# Shaping a minibinder against a TfoX N-terminal domain protein

The target was a TfoX N-terminal domain-containing protein from Pseudomonadota, and the sequence used may represent just one domain of it. Its binding site spanned strands and loops rich in methionine, interspersed with charged side chains, most of them basic.

Target sequence: MPYDEKLAARIRALLSDVKDVSERKMMGGVCFMVQDRMCCSASGKGGMLVRVGPDAQRLASSEPHVTPMQMGARTMKDFVRVTAEGYRTDAALKKWIKRGLDFVAAMPSKPPARKRASAKAAPKRVPMAR

Starting minibinder, 80 residues: HITKKKALKVFDRLMKSPEFQKAAYEENLKKFEKLKKRLENGEISPEEFINELFELAFQVFIDAFGSFDNFEDEFEGLMN

In silico complex, binder last:
């Protein structure tokens, strides 16, 4: 499914004065990295993903237009999925992006990523088994 | 139905994965060690441990690579 390109443009504009932002392709969507951590995305599976952390995710489950992010039967405890109605207004979108930025800013510092200017879509596969 | 022994074997396979070693660094490795100790101390079940391991690994890989297909399938391969 295609991602919401207008959402991606709105997120990009909101992040324009934030330092250390980069974009990664994900399957059908765009992942916005802040300080080399996933912050949010215009998801190819629909809606917007926002990294809010486990406490905020539990609280956000009572908000309209928000569900926990699932991968198969597993809940990704840092992340919520917000439907288009949940980010329709600029005020609503700004609220979600601020929550993602605040969570990333509170994370422990990590060594600078050795990413290069020619960053491409992430690998489709990540081999783990030998 | 997963045993503690099997769950620790899945953990070791993940830690030895070249892709994980490229993606991980000291701060996230501390989280994996804390999780391992919780399993060893009986604070969580082997099933709960595998679910938390999956979530930690996802966070490491999404931060390192931005996205990827088949993460769930590749992780399940460690359990075979």
């Amino acid at each position: 499914m295609p991602y919401d390109e207008k959402l991606a443009a709105r997120i990009r504009a909101l992040l324009s004065d934030v330092k250390d932002v980069s974009e990664r392709k994900m399957m059908g969507g765009v992942c916005f990295m802040v300080q080399d951590r996933m912050c949010c995305s215009a998801s190819g599976k629909g809606g917007m993903l926002v990294r809010v952390g486990p406490d905020a995710q539990r609280l956000a489950s009572s908000e309209p237009h928000v569900t926990p992010m699932q991968m198969g039967a597993r809940t990704m405890k840092d992340f919520v999925r917000v439907t288009a109605e949940g980010y329709r207004t600029d005020a609503a979108l700004k609220k979600w992006i601020k929550r993602g930025l605040d969570f990333v800013a509170a994370m422990p510092s990590k060594p600078p990523a050795r990413k290069r200017a020619s960053a491409k879509a992430a690998p489709k596969r990540v081999p783990m088994a030998r | 139905h997963i045993t503690k022994k099997k769950a620790l074997k899945v953990f070791d396979r993940l830690m030895k994965s070249p892709e994980f070693q490229k993606a991980a660094y000291e701060e996230n490795l501390k989280k994996f060690e804390k999780l391992k100790k919780r399993l060893e101390n009986g604070e969580i079940s082997p099933e709960e441990f595998i679910n938390e391991l999956f979530e930690l690994a996802f966070q490491v890989f999404i931060d390192a690579f931005g996205s990827f297909d088949n993460f769930e399938d590749e992780f399940e391969g460690l359990m075979n």

The starting binder lay against this site mainly through helix 4, assisted by the following loop and helix 5. It met nonpolar target residues such as Met38, Met71, Met76 and Phe79, and charged ones such as Arg37, Arg51, Arg74 and Asp78. All structures and binding outcomes described here came from computation, not from experiment. Each variant made a single change to the current lead, the best binder design up to that point.

## Helices 4 and 5 against the methionine-rich loop

The first change, E55N, replaced a helix 4 glutamate that rested against target Met76 and Lys77. The variant came out ahead in the prediction and became the current lead. Asn55 kept those contacts and added hydrogen bonds to the target backbone at Thr75 and Lys77, while binder Glu52 gained a salt bridge to that lysine. The shorter side chain probably placed its polar end at a better distance from the loop's main chain.

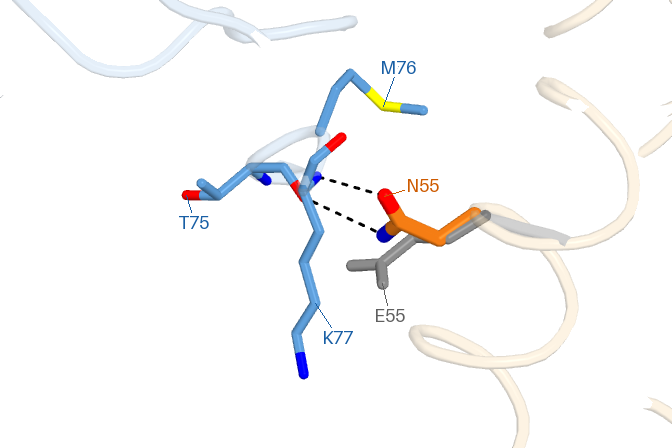
The E55N change is shown with the old side chain in gray, the new one in orange, and target Thr75, Met76 and Lys77 in blue. Dashes in these pictures mark polar contacts in a single prediction; the text counts only contacts that most of the models share.

In helix 5, F71N exchanged a ring that touched target Met71 and Met128 for a small amide. The result was a poorer predicted binder. Asn71 found no lasting partner, the pose shifted, and binder Phe54 also parted from target Met71. The large nonpolar ring may have helped hold this face of the binder in shape.

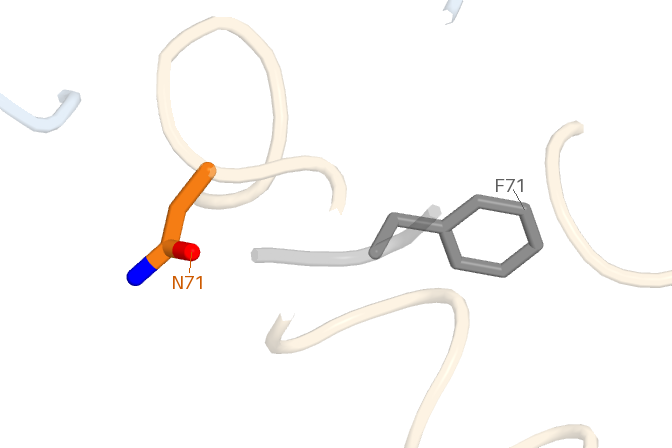
F71N is shown with the old binder laid onto the new pose and no target residue near enough to draw.

F58L altered the helix 4 phenylalanine that nestled among target Met69, Met71, Met76 and Phe79. This variant came out behind in the prediction. The binder adopted a different pose, with Leu58 against target Met38. Hydrophobicity alone was apparently insufficient, perhaps because flexible methionine side chains settle particularly well around a broad aromatic ring.

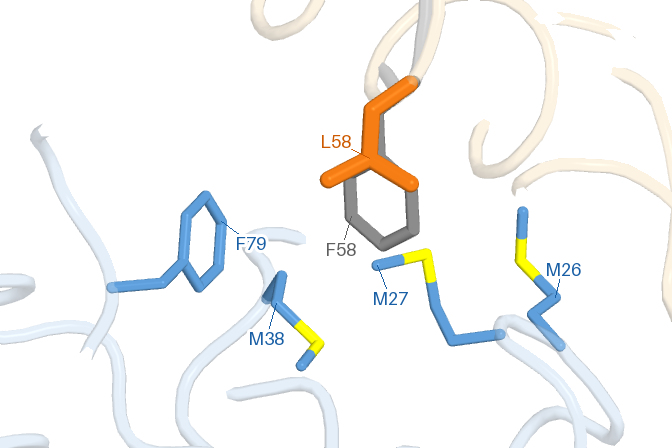
F58L appears with target Met26, Met27, Met38 and Phe79, the old binder laid onto the new pose.

## The polar edge of helix 4

Binder Glu52 formed a salt bridge with target Lys77, and E52Y put a tyrosine in its place. The prediction was about level, so the current lead stood. Tyr52 only grazed the lysine, suggesting that the salt bridge contributed little or that small adjustments elsewhere offset its loss.

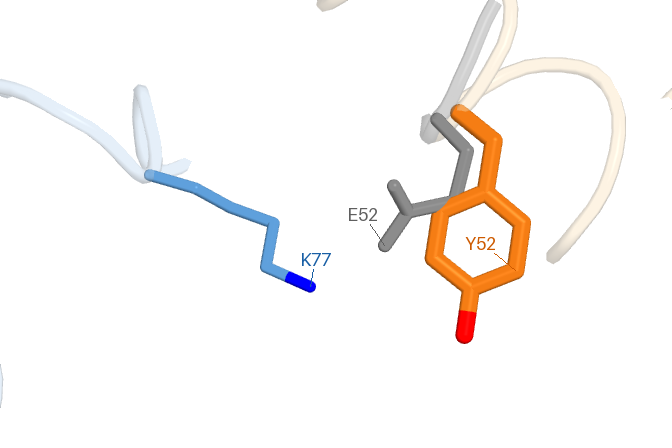
E52Y is shown beside target Lys77.

Q59E placed a negative charge where the binder's glutamine had hydrogen-bonded to target Arg51 and Asp78. It made neither a better nor a poorer predicted binder and was not kept. Glu59 lost those bonds and sat near the like charge of target Asp78. New contacts elsewhere, including a salt bridge from binder Glu74 to target Arg125, may have compensated.

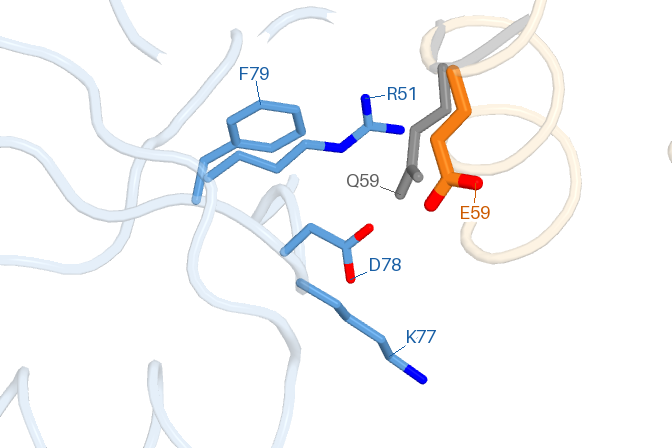
Target Arg51, Lys77, Asp78 and Phe79 are drawn around Q59E.

## The end of helix 4 and its adjoining loop

In the loop after helix 4, F65P replaced a ring that leaned on Pro123 and Val126 near the target's C-terminus. The variant was a better predicted binder, and the change was carried forward with E55N. Pro65 itself merely brushed target Arg24, but the backbone of binder Ile62 gained a hydrogen bond to that arginine, and some contacts with the target's tail fell away. Proline restricts backbone geometry and may have set the loop in a shape better suited to the main site.

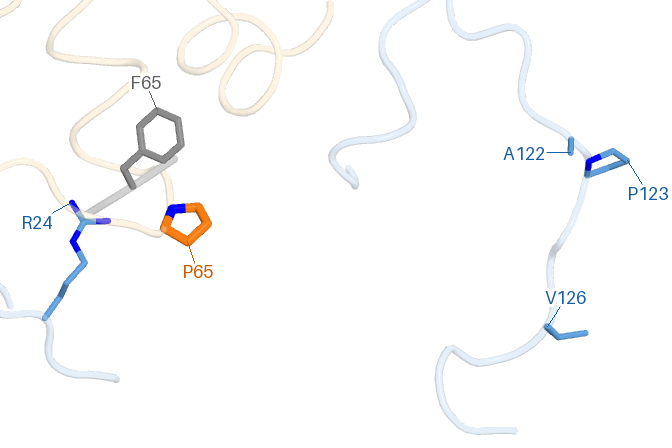
F65P is shown with target Arg24, Ala122, Pro123 and Val126.

D63E lengthened an acidic side chain that formed salt bridges with target Arg37 and Arg51 and a hydrogen bond to the backbone of target Met38. In the prediction, it fell behind the current lead. Glu63 retained these interactions and added a salt bridge to target Lys110, but the pose shifted and binder Gln59 lost its bonds to target Arg51 and Lys77. Accommodating the extra methylene seemed to cost more than the new ion pair returned.

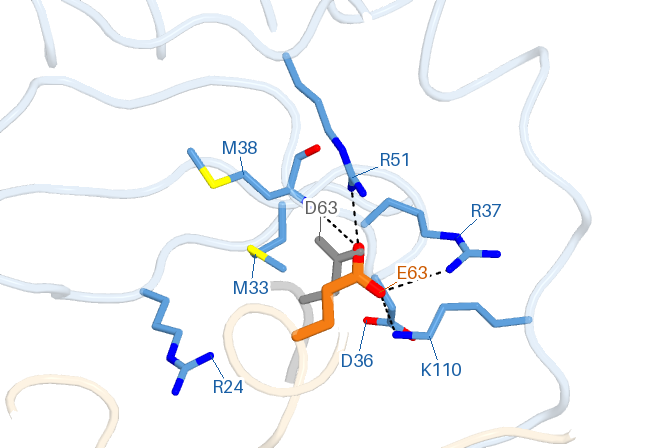
D63E appears among target residues including Met33, Arg37, Met38, Arg51 and Lys110.

Binder Ile62 lay against target Met26 and Met38, with its backbone bonded to target Arg24, when I62P introduced a proline there. This was a far poorer predicted binder, for which no reliable pose emerged. Proline lacks the amide hydrogen used in helical hydrogen bonding, so it probably distorted helix 4 as well as removing the isoleucine's packing.

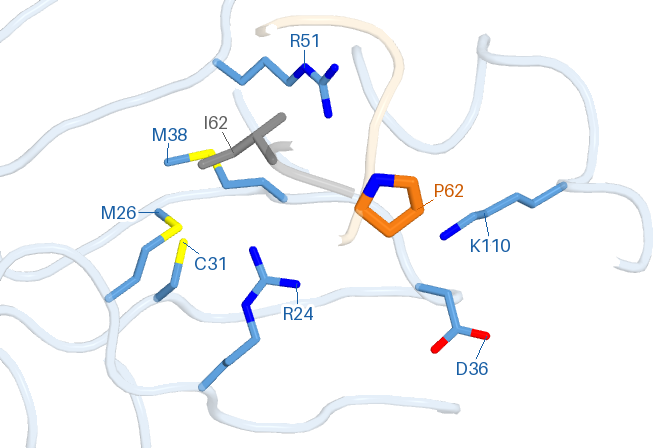
The I62P variant is laid onto the earlier pose, with target residues including Arg24, Met26 and Met38.

## Helix 2 at the periphery

Q21R changed a helix 2 glutamine that had no persistent contact with the target. The variant finished about even in the prediction and was set aside. Arg21 likewise found no regular partner, as might be expected of a position outside the interface.

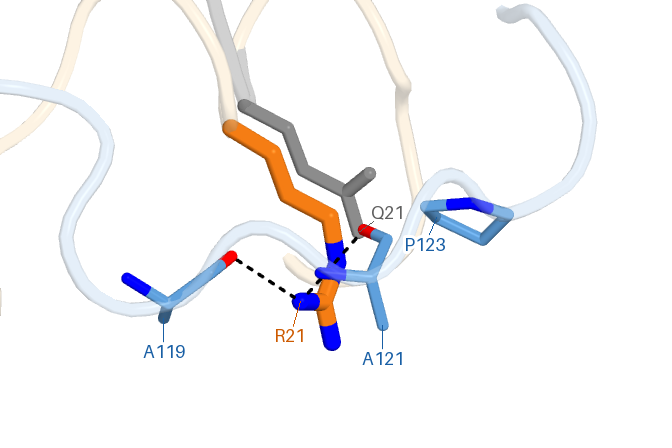
Q21R is shown with target Ala119, Ala121 and Pro123.

## The nonpolar face of helix 4

F54W enlarged the ring that sat against target Met71, Arg74 and Met76. The variant came out behind in the prediction. Trp54 touched the same residues, but binder Asn55, Phe58 and Phe71 lost their packing against target Met76, Met27 and Met71, respectively. The bulkier indole probably kept its neighbors from seating closely.

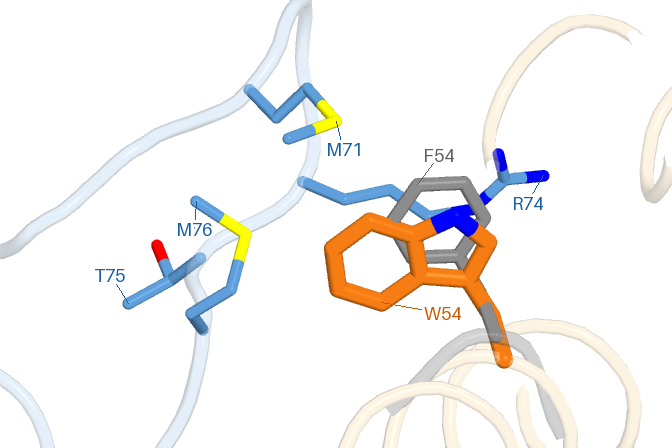
F54W is drawn beside target Met71, Arg74, Thr75 and Met76.

F58I put a branched aliphatic residue in place of a ring that now reached target Met27 as well as Met69, Met71, Met76 and Phe79. A poorer predicted binder resulted. Ile58 held on to target Met76 alone, and adjacent binder residues lost contact with that methionine. Together with the leucine result, this suggested that the pocket needed the breadth of phenylalanine.

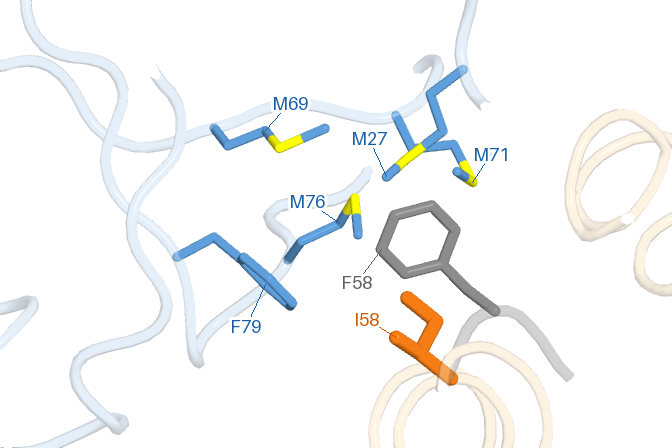
Target Met27, Met69, Met71, Met76 and Phe79 are shown around F58I.

With I62K, a positive charge entered the binder position that covered target Met26 and Met38. The prediction put this variant far behind. In a shifted pose, Lys62 touched target Met33 and formed a salt bridge with target Asp36, but it also lay close to the positive target Arg24. Lost nonpolar packing and charge repulsion likely outweighed the new bridge.

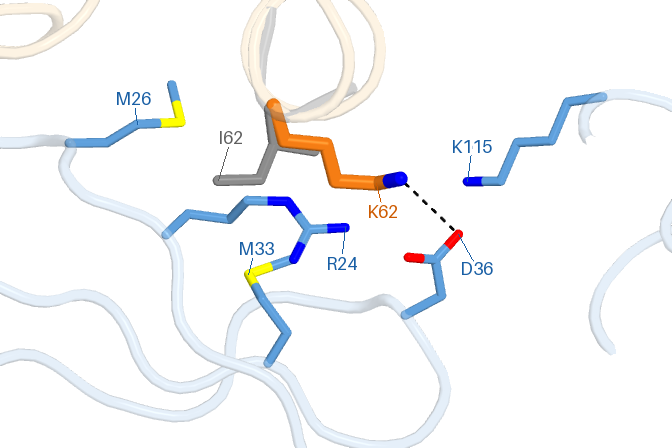
I62K appears with target Arg24, Met26, Met33, Asp36 and Lys115, the old binder laid onto the new pose.

F54L substituted leucine for the ring contacting target Met71, Arg74 and Met76. It was a poorer predicted binder than the current lead. Leu54 still met target Arg74 and Met76 but no longer reached Met71. Since both a larger and a smaller residue had lost ground, phenylalanine appeared to match the available space.

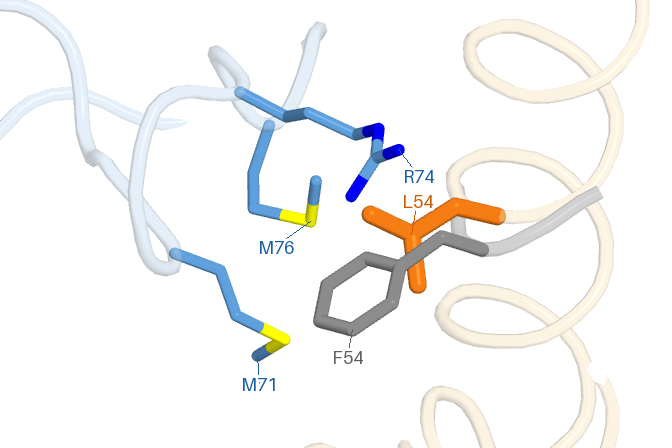
F54L is shown against target Met71, Arg74 and Met76.

## Polar positions around the rim

Q59N shortened the binder amide that hydrogen-bonded to target Arg51, Asp78 and the backbone of Lys77. This variant came out ahead in the prediction and became the current lead, retaining E55N and F65P. Asn59 kept only the bond to target Asp78. Elsewhere, binder Phe68 gained contact with target Met27, and binder Phe71 left target Met71. These contacts did not readily explain the gain, although a compact side chain may have fitted more easily.

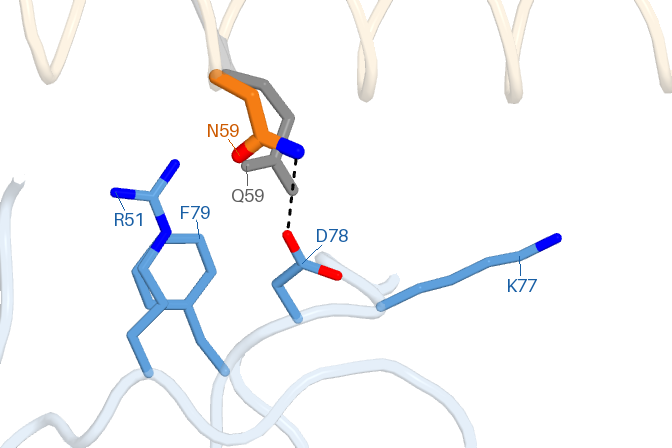
Q59N is drawn with target Arg51, Lys77, Asp78 and Phe79.

N55D swapped an amide for an acid at the position that touched target Met76 and bonded to the target backbone at Thr75 and Lys77. Predicted binding was essentially unchanged, and asparagine stayed. Asp55 lay against target Lys77 and preserved the bond to its backbone. Tolerance of aspartate suggested that the original glutamate had been limited more by length than by charge.

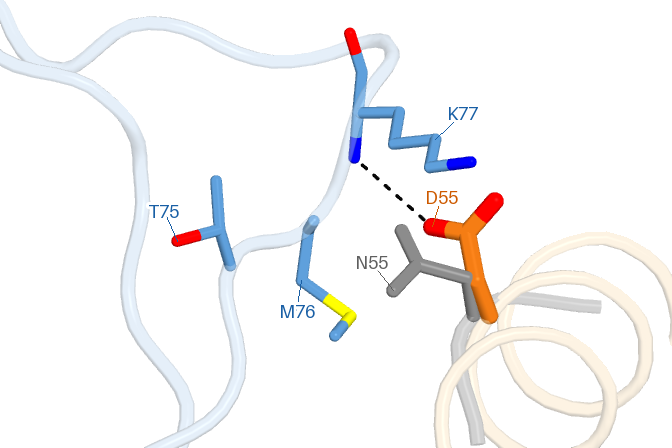
N55D appears alongside target Thr75, Met76 and Lys77.

E72R reversed the charge of a helix 5 residue resting on target Met71. The variant came out roughly level in the prediction and was not adopted. Arg72 made the same contact, which probably depended little on the charge at its tip.

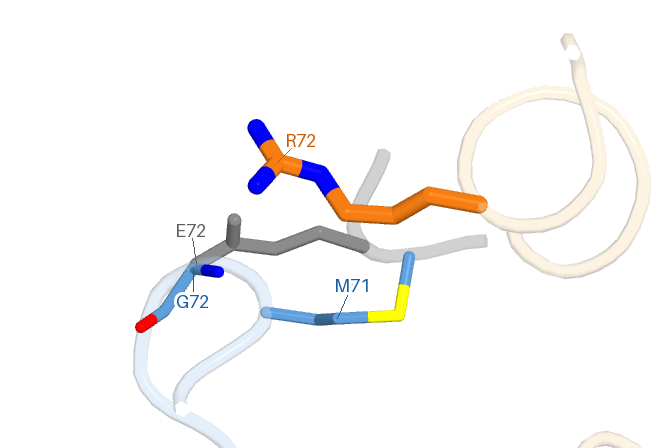
E72R is shown next to target Met71 and Gly72.

Another charge reversal, E27K, affected a helix 3 glutamate that paired with target Arg37 and touched target Pro108. The prediction scarcely moved, leaving the current lead in place. Lys27 stayed against the proline, but the salt bridges to target Arg37 from binder positions 27 and 63 disappeared. Pairing with this arginine therefore seemed dispensable.

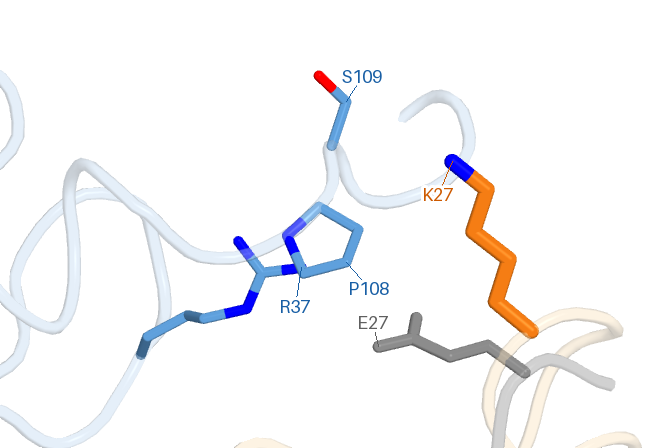
Target Arg37, Pro108 and Ser109 are drawn beside E27K.

In the loop before helix 5, D69N neutralized an aspartate that hydrogen-bonded to the backbone of target Met27. The variant was a comparable predicted binder and was not carried forward. Asn69 maintained the bond despite a shift in pose, implying that a small polar group sufficed with or without a charge.

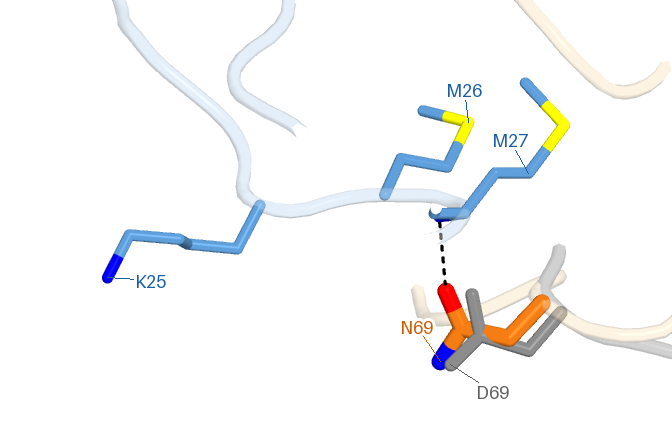
D69N is shown with target Lys25, Met26 and Met27.

N59F introduced an aromatic ring where the binder's asparagine bonded to target Asp78. It came out far behind in the prediction. Phe59 pressed against target Lys77, Asp78 and Phe79, but the hydrogen bond was gone, and binder Asn51 no longer packed against target Arg74. Covering a carboxylate with a bulky nonpolar group probably deprived it of water without supplying a polar partner.

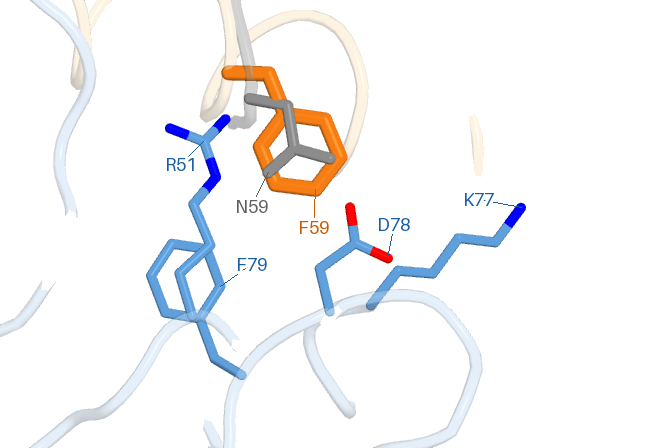
N59F appears with target Arg51, Lys77, Asp78 and Phe79.

## The interface as a whole

The best design overall combined E55N, F65P and Q59N. It was a far better predicted binder than the starting design, and its interface was modelled with confidence.

Final sequence: HITKKKALKVFDRLMKSPEFQKAAYEENLKKFEKLKKRLENGEISPEEFINELFNLAFNVFIDAPGSFDNFEDEFEGLMN

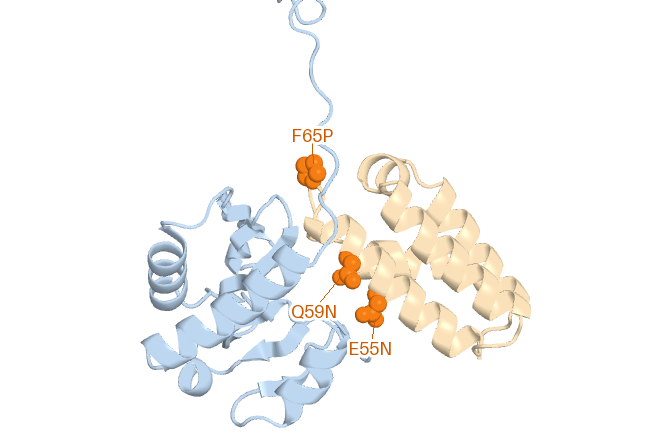
The whole final complex is shown with the target in pale blue, the binder in pale orange, and the side chains that differ from the start as orange spheres.

For this target, the predictions favored a binder whose helix 4 presented a closely fitted nonpolar face to the methionines. Binder Phe54 covered target Met71, Arg74 and Met76; binder Phe58 occupied the methionine cluster beside target Phe79; and binder Ile62 met target Met26 and Met38. Phenylalanine was also preferred to asparagine at binder position 71, perhaps as structural support, since it made no steady target contact in the final design.

Around that face, the predictions favored short polar side chains on the binder: asparagine or aspartate at 55 for the target's loop backbone, asparagine at 59 for target Asp78, and aspartate at 63 for target Arg51 and the Met38 backbone. Proline suited binder loop position 65, while positions 21, 27, 52, 69 and 72 tolerated the single change tried at each.

The changes most strongly disfavored in the predictions were proline or lysine at binder position 62 and phenylalanine at 59. Resizing the ring at 54, replacing either 54 or 58 with an aliphatic residue, and lengthening the acid at 63 also lowered predicted binding. At this site, the predictions rewarded side chains of suitable size and shape more consistently than they rewarded added salt bridges.